Student: A phenylalanine near the target's C-terminus, the second of two side by side in a helix, stands out at this site. The target is a RelE/ParE family type II toxin from Prevotellaceae, and the binder is a nanobody, numbered sequentially.

Target: MELRWLPFASEQLRADMQYVVDNFGEITAKKSLRRILDKVNELRKNPDIGIWDKKFSSDGIKVRHLNIGPNMVFYLIDRYEVVVIAVMHCKQSSYVINRAIRYALKNFFES

Starting nanobody: DVQLQASGGGSVQAGGSLRLSCVASQNLDDFSILGWYRQVPGSQRERVALIYQTYIDYAGSVEGRFTISRDNAKNSIYLQMNNLKPEDSAVYYCRARDRHVYWGQGTQVTVSS

Predicted complex (target, then binder):
Amino acid sequence: MELRWLPFASEQLRADMQYVVDNFGEITAKKSLRRILDKVNELRKNPDIGIWDKKFSSDGIKVRHLNIGPNMVFYLIDRYEVVVIAVMHCKQSSYVINRAIRYALKNFFES
Amino acid sequence: DVQLQASGGGSVQAGGSLRLSCVASQNLDDFSILGWYRQVPGSQRERVALIYQTYIDYAGSVEGRFTISRDNAKNSIYLQMNNLKPEDSAVYYCRARDRHVYWGQGTQVTVSS
């Protein structure tokens, strides 16, 4: 399957990696980024490996996520592609995560 | 090449109804996202309604008044517009997406007070 990142998800990842740079240095950030990108790339062959998020799913929309260290990477499987819709931190509240996922789905529908 | 043909626009008085149709040149199941957008002169196109699989979403300004639907046998998507208001006046475009975005030519809706 093809892999696509929504701009919102890419910006969230950039912001998370900038936080790691600022607090733990560039070497740690590069290792973290590589780990995230490698794990997400596995979705191209194995799109079903993520946890189904029934809480953030609705009629006809199935949201899944990967846990990669403290990061949650949210995605959906569309006909031709895996679409990464959001990157969240595991300590963020359900309220913040739900708002972000709703915004990300709107971006997907309008993409 | 994908083609979308929108029709059903016209002039109505406020409170009236119109039904827009959009015929695709291929099976609707070939697309992931189907929808209707509208545009007034000087503004960007705005989403009115969309279908993704069984999920349907409406812009807040039309929710409860407009209904999007599809008929796969006719390769058609529809927009039933009820209780029309002058602010609904626009050119309405159907849109379909697979890997690419396809637009219909548009159909004018004019709602007079």
């Amino acid at each position: 399957m093809e892999l696509r990142w929504l701009p919102f998800a890419s910006e969230q990842l950039r912001a998370d990696m900038q936080y790691v740079v600022d607090n733990f240095g560039e070497i740690t950030a590069k290792k973290s980024l590589r780990r995230i990108l490698d794990k997400v790339n596995e979705l191209r062959k194995n799109p079903d490996i993520g946890i189904w998020d029934k809480k953030f799913s609705s009629d006809g929309i199935k949201v899944r996520h990967l846990n990669i260290g403290p990061n949650m990477v949210f995605y959906l499987i569309d006909r031709y592609e895996v679409v990464v819709i959001a990157v969240m931190h595991c300590k963020q509240s359900s309220y913040v995560i739900n708002r972000a996922i709703r915004y990300a789905l709107k971006n997907f529908f309008e993409s | 090449d994908v083609q979308l043909q929108a029709s059903g626009g016209g002039s109505v008085q406020a409170g009236g109804s119109l039904r827009l149709s959009c015929v695709a040149s291929q099976n609707l199941d070939d697309f992931s996202i189907l929808g209707w957008y509208r545009q007034v002169p000087g503004s960007q196109r705005e989403r009115v309604a969309l279908i993704y699989q069984t999920y349907i979403d409406y812009a807040g300004s039309v929710e409860g008044r407009f209904t999007i639907s599809r008929d796969n046998a006719k390769n058609s998507i529809y927009l039933q517009m009820n209780n029309l208001k002058p602010e609904d006046s626009a050119v309405y475009y159907c849109r379909a997406r697979d890997r690419h975005v396809y637009w219909g030519q548009g159909t004018q809706v004019t709602v007079s007070s």

Tutor: That is the target's F109, beside F108. The structures here are computed, and every effect comes from a model's assessment of the interface rather than from measurement. Each edit changes the nanobody and is compared with the baseline, the best design so far.

Student: Should L50Y+R99F bind worse than the baseline?

Tutor: Yes, it is predicted to be far worse. In CDR2, L50 rests against the target's F109, while R99 in CDR3 pairs with the target's E2 and lies against its Y80. The variant has no reliable pose. Tyrosine may crowd the site, and phenylalanine cannot form a salt bridge, but either could be responsible.

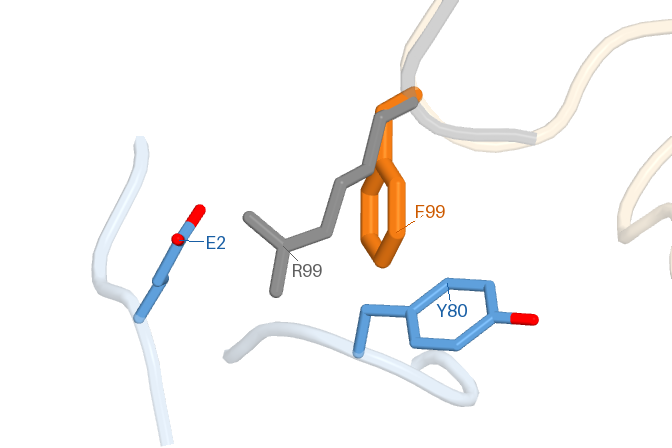
R99F laid onto the earlier pose near target E2 and Y80, with the old side chain gray, the new one orange and target residues blue. Only one of the repeated predictions is pictured each time, with dashes for its possible hydrogen bonds; a bond that most other predictions lack is treated as absent in the text.

Student: With D29Y, should we expect improvement?

Tutor: No, expect a decline. D29 in CDR1 hydrogen-bonds through its backbone to the target's R79, and the variant cannot be placed confidently. Tyrosine retains that backbone, so the contact alone doesn't explain this.

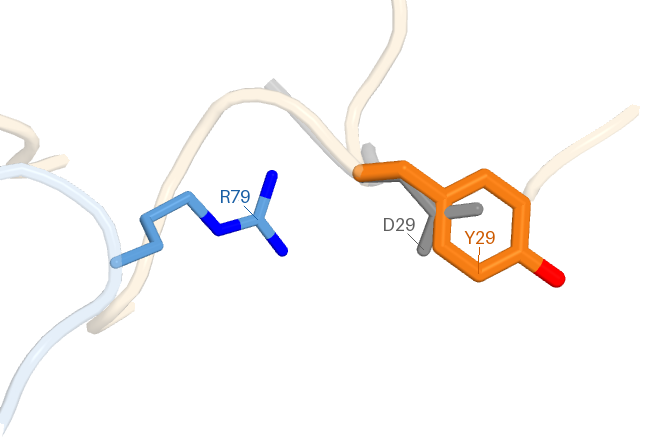
D29Y beside target R79.

Student: Does F31T help or hurt?

Tutor: It hurts badly in the prediction, leaving no dependable pose. F31 only grazes the target's R79, so I infer that its ring may matter for shaping CDR1.

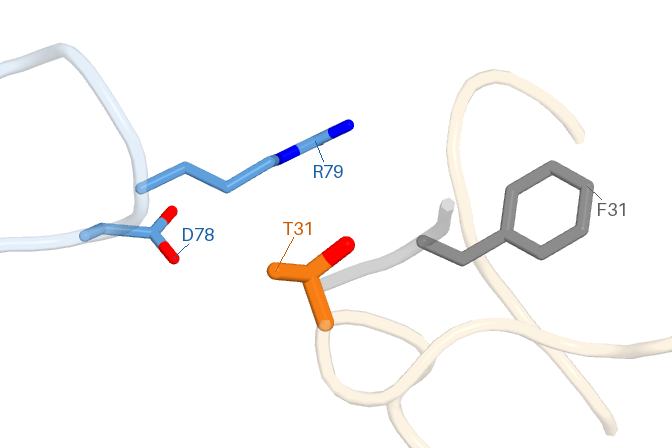
F31T near target D78 and R79.

Student: Is Y52V+R95M favourable?

Tutor: No, it is predicted to be very unfavourable, with no trustworthy pose. Y52 in CDR2 packs against the target's I61, F108 and F109 and hydrogen-bonds to its D78. R95 in CDR3 bonds to the backbone of target S111. Valine lacks tyrosine's reach and hydroxyl, and methionine lacks arginine's donors, so both losses could matter.

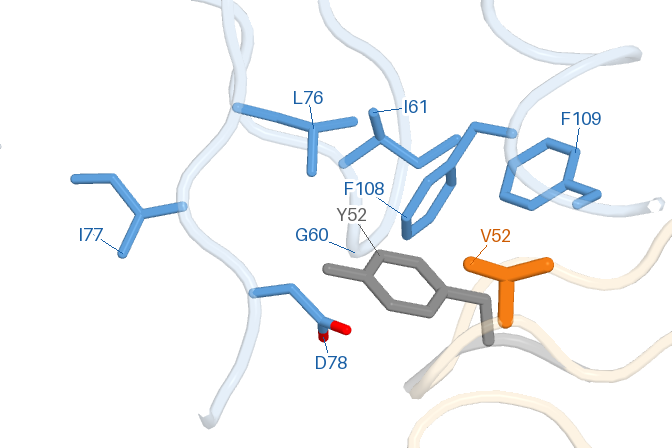
Y52V laid onto the earlier pose among target I61, D78, F108 and F109.

Student: How would you classify T54S+R99Y?

Tutor: Strongly affinity-reducing, as modelled, and its placement is uncertain. T54 in CDR2 hydrogen-bonds to the backbone of target G60, which serine could also do. Tyrosine gives up R99's charge pairing with target E2, though the two effects aren't separated.

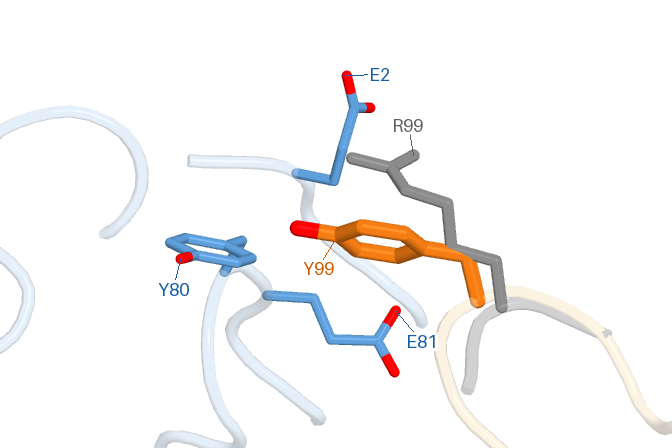
R99Y near target E2 and Y80.

Student: Should F31H+L50Q bind worse than the baseline?

Tutor: Yes, far worse by prediction, without a convincing pose. F31 brushes target R79 and L50 touches target F109. Both replacements are more polar, which may weaken hydrophobic packing within the nanobody or at the interface.

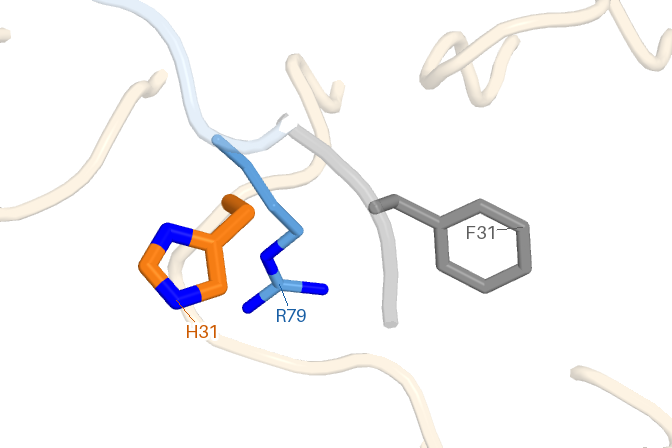
F31H laid onto the earlier pose beside target R79.

Student: Should we expect Q53K+D57E to improve things?

Tutor: Yes, improvement is expected, and this becomes the baseline. Both sit in CDR2. Q53 lay against target G60, whereas K53 lightly touches target G60 and I77. D57 had no consistent contact, and E57 just reaches target F109. Lysine may suit the acidic neighbourhood of target D59 and D78, but such faint contacts don't settle the cause.

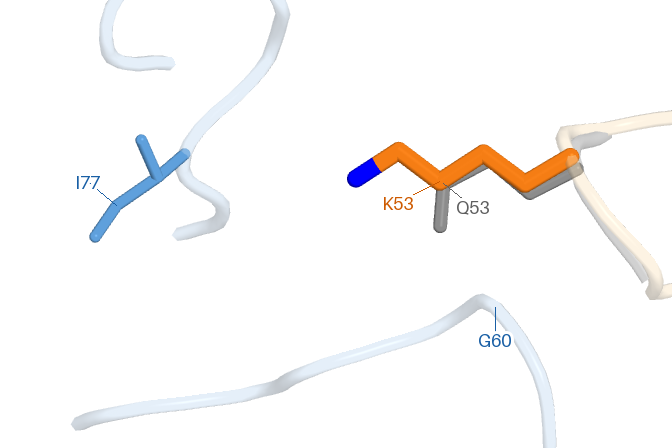
Q53K near target G60 and I77.

Student: Does T54S+R99N help or hurt?

Tutor: It is predicted to hurt greatly, and no clear pose emerges. In this baseline, T54 bonds to the backbone of target D59 and G60, and R99 lies against target Y80. Serine loses a methyl group, and asparagine loses reach and charge. Both designs containing T54S also replace R99, so I cannot blame either alone.

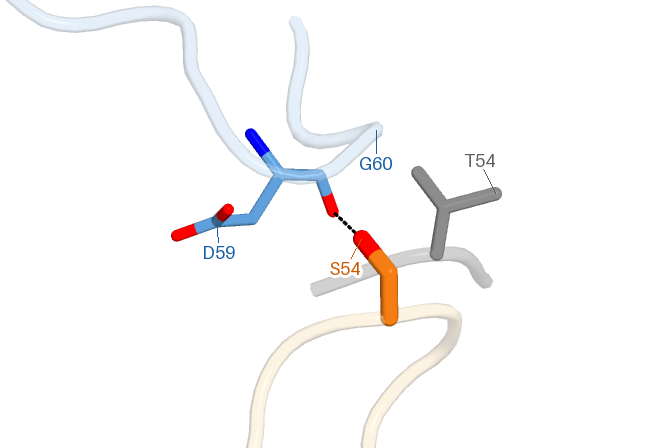
T54S beside target D59 and G60.

Student: Is D30Q+Y55M a favourable change?

Tutor: No, the prediction is unfavourable. In CDR1, Q30 keeps D30's backbone bond to target Y80 but drops its salt bridge to target R79. In CDR2, M55 still packs against target I61 and F109 but loses Y55's backbone bond with target D59. The nanobody's T54 also loses its bond to target G60. Perhaps the rigid ring helps align these backbones.

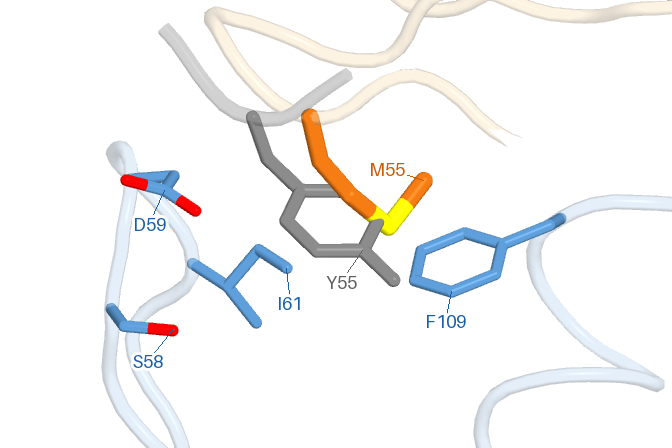
Y55M near target D59, I61 and F109.

Student: How would you classify S32K?

Tutor: Sharply affinity-reducing in the model, with no reliable pose. S32 in CDR1 hydrogen-bonds to target D78. Lysine might seem a natural partner for aspartate, but it is probably too long for this spot.

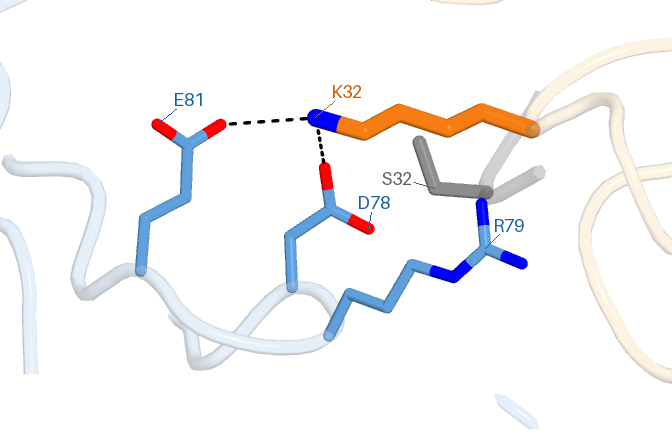
S32K near target D78 and R79.

Student: Should D30N bind worse than the baseline?

Tutor: No, it is predicted to be about the same, so we keep D30. Asparagine preserves the backbone bond to target Y80 and gives up the salt bridge to target R79. That charge pair seems dispensable, which casts more suspicion on Y55M in the earlier pair without proving it responsible.

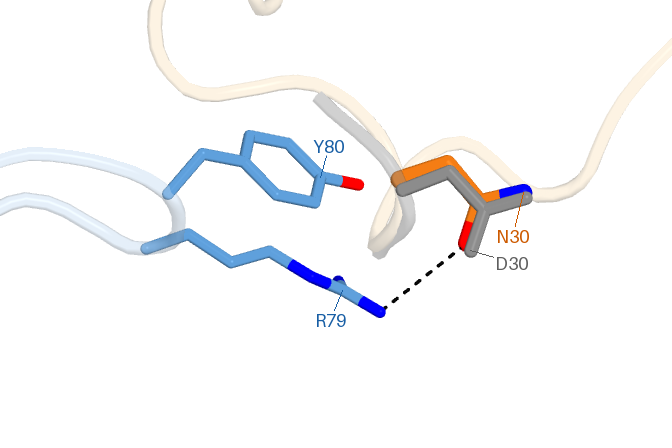
D30N beside target R79 and Y80.

Student: Should we expect a gain from Y52R+R97K?

Tutor: No, expect a steep decline and no dependable pose. Arginine puts a charge where Y52 meets the hydrophobic target residues I61, F108 and F109, a plausible mismatch. R97 in CDR3 rests on target S111, close to the like-charged target R4. Lysine keeps that charge, and its own effect is unknown.

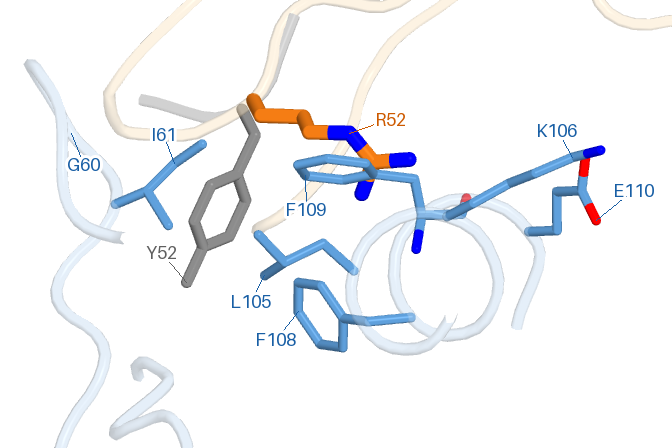
Y52R laid onto the earlier pose among target I61, F108 and F109.

Student: Does I33V+D98G help or hurt?

Tutor: It helps, according to the prediction, and both edits join the baseline. In CDR1, the smaller V33 keeps I33's packing against target F108 and F109. In CDR3, G98 gives up D98's contact with target Y80, and the nanobody's R99 leaves that ring too. Meanwhile, framework Y37 gains a hydrogen bond to target E110, and the nanobody's R95 gains one to E110's backbone. Less bulk or more flexibility may let the nanobody settle against the target's tail.

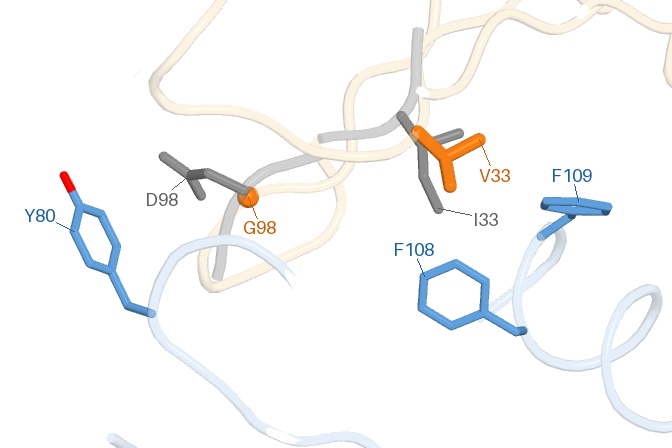
I33V and D98G near target Y80, F108 and F109.

Student: Is D29Y favourable on this baseline?

Tutor: Yes, it is now predicted to be favourable, and we carry it forward. D29's backbone bond to target R79 gives way to Y29 packing against that arginine, a good partner for an aromatic ring. The same edit hurt the starting design, so its value apparently depends on the intervening edits.

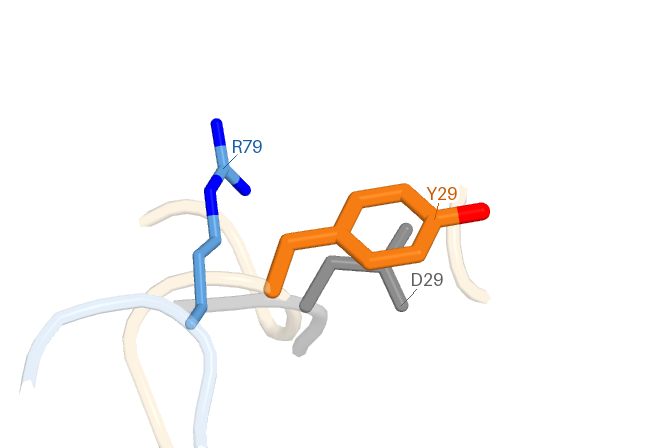
D29Y beside target R79.

Student: How would you classify S32N+V101Y?

Tutor: Strongly affinity-reducing, as computed. S32 now only grazes target D78, while N32 hydrogen-bonds to it. In CDR3, Y101 loses V101's faint contact with target S111. The nanobody's R97 gains bonds to the backbone of target F108 and S111, and its R99 returns to target Y80. However, its D30 loses the bond to target Y80, and its V33 leaves target F108. The new bonds may come at the expense of overall fit.

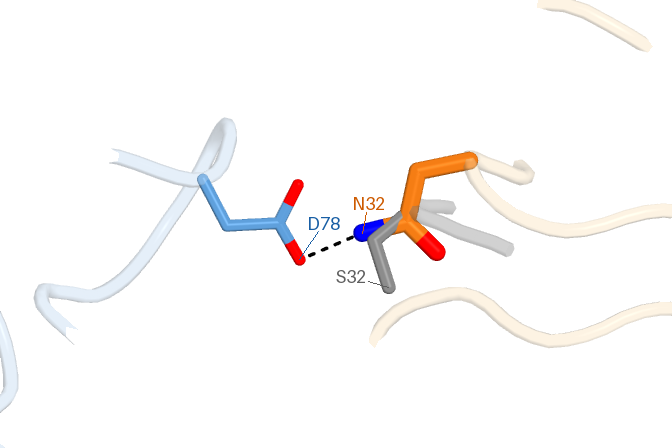
S32N beside target D78.

Student: Should D30G+Y52S bind worse than the baseline?

Tutor: Yes, much worse is the prediction, with no convincing pose. D30 bonds to target Y80, and glycine may loosen CDR1. Serine has a hydroxyl but cannot span target I61, D78, F108 and F109 as Y52 does. Each replacement of Y52 has fared badly, though always alongside another edit.

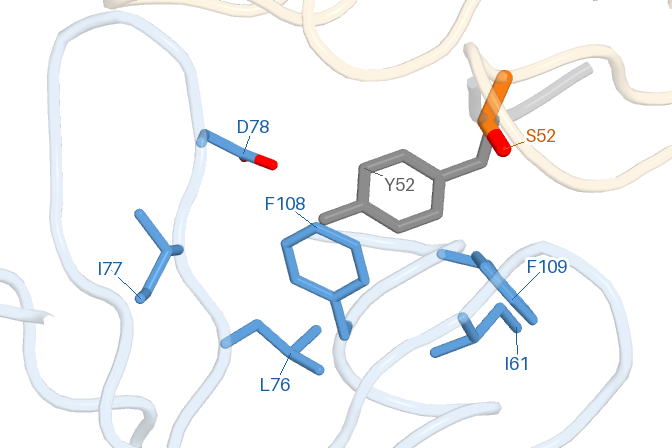
Y52S laid onto the earlier pose among target I61, D78, F108 and F109.

Student: Should we expect R95G+R99H to improve binding?

Tutor: No, expect a large decline, with the pose uncertain. R95 now bonds to the backbone of target F109, E110 and S111, and R99 pairs with target E2. Glycine has no side chain to donate those bonds, and histidine is shorter and mostly uncharged, so both anchors are probably compromised.

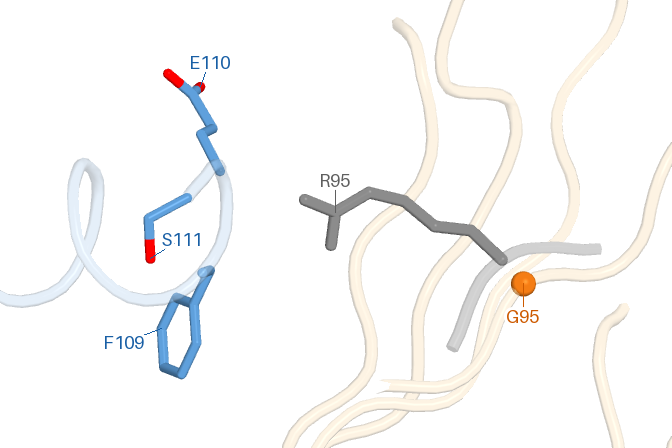
R95G near target F109, E110 and S111.

Student: Does K53N help or hurt?

Tutor: Neither, in the prediction, so K53 stays. In this baseline it bonds to the backbone of target I77 and forms a salt bridge with target D78. N53 instead lies against target G60 and bonds to its backbone. The nanobody's S32 bonds to target D78, and its R99 regains contact with target Y80, while its D30 loses the bond to Y80. These exchanges seem to balance.

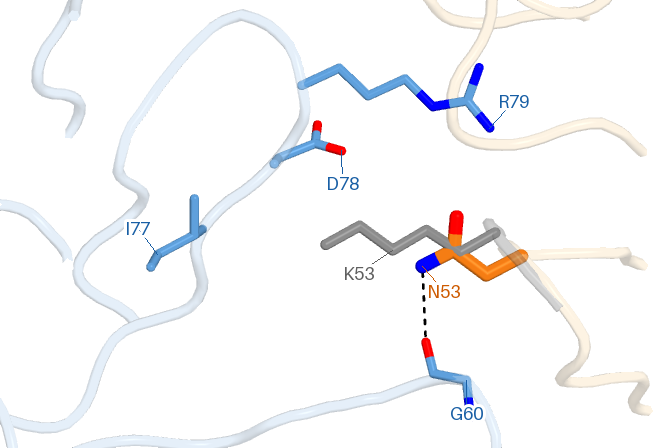
K53N near target G60, I77 and D78.

Student: Is R97Y favourable?

Tutor: No, it is predicted to be highly unfavourable, with no trustworthy pose. Removing R97's charge near target R4 might look helpful, but R97 also rests on target S111. Its flexible, positive side chain may suit that chain end better than a ring does.

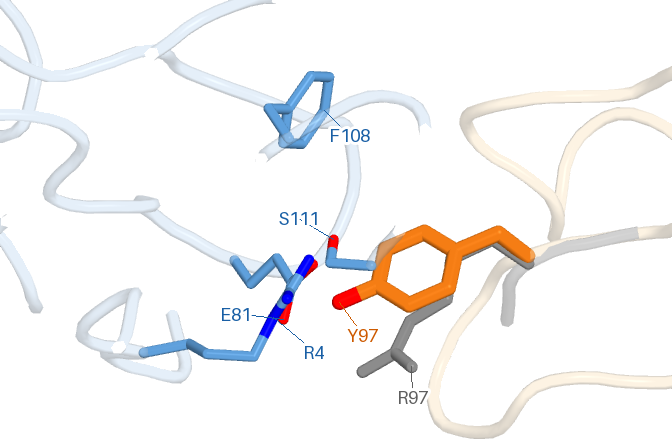
R97Y laid onto the earlier pose near target R4, F108 and S111.

Student: Which design comes out best overall?

Tutor: The one carrying D29Y+I33V+Q53K+D57E+D98G. It is predicted to bind far better than the start, with moderate confidence in its interface.

Its sequence: DVQLQASGGGSVQAGGSLRLSCVASQNLYDFSVLGWYRQVPGSQRERVALIYKTYIEYAGSVEGRFTISRDNAKNSIYLQMNNLKPEDSAVYYCRARGRHVYWGQGTQVTVSS

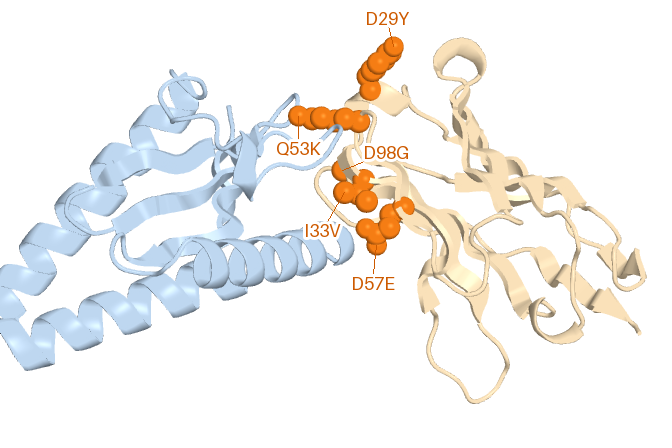
The whole final complex, with the target pale blue, the nanobody pale orange and side chains that differ from the start as orange spheres.

Student: So what does this target want from a binder?

Tutor: The predictions favour hydrophobic cover for target I61, F108 and F109, supplied by the nanobody's V33, L50, Y52 and Y55, with Y52 also bonding to target D78. Around that patch they favour polar partners: the nanobody's Y37 and framework R47 for target E110, R95 for the tail's backbone, R97 against target S111, and R99 for target E2. An aromatic residue at nanobody position 29 suits target R79, but only in the improved background. Positions 30 and 53 each tolerate asparagine, so their salt bridges appear optional.

The clearest things to avoid in the nanobody are threonine at 31, lysine at 32 and tyrosine at 97, each damaging alone. The predictions also favour a small residue at 32 and keeping L50, Y52, T54, Y55, R95 and R99, although that advice leans on paired edits.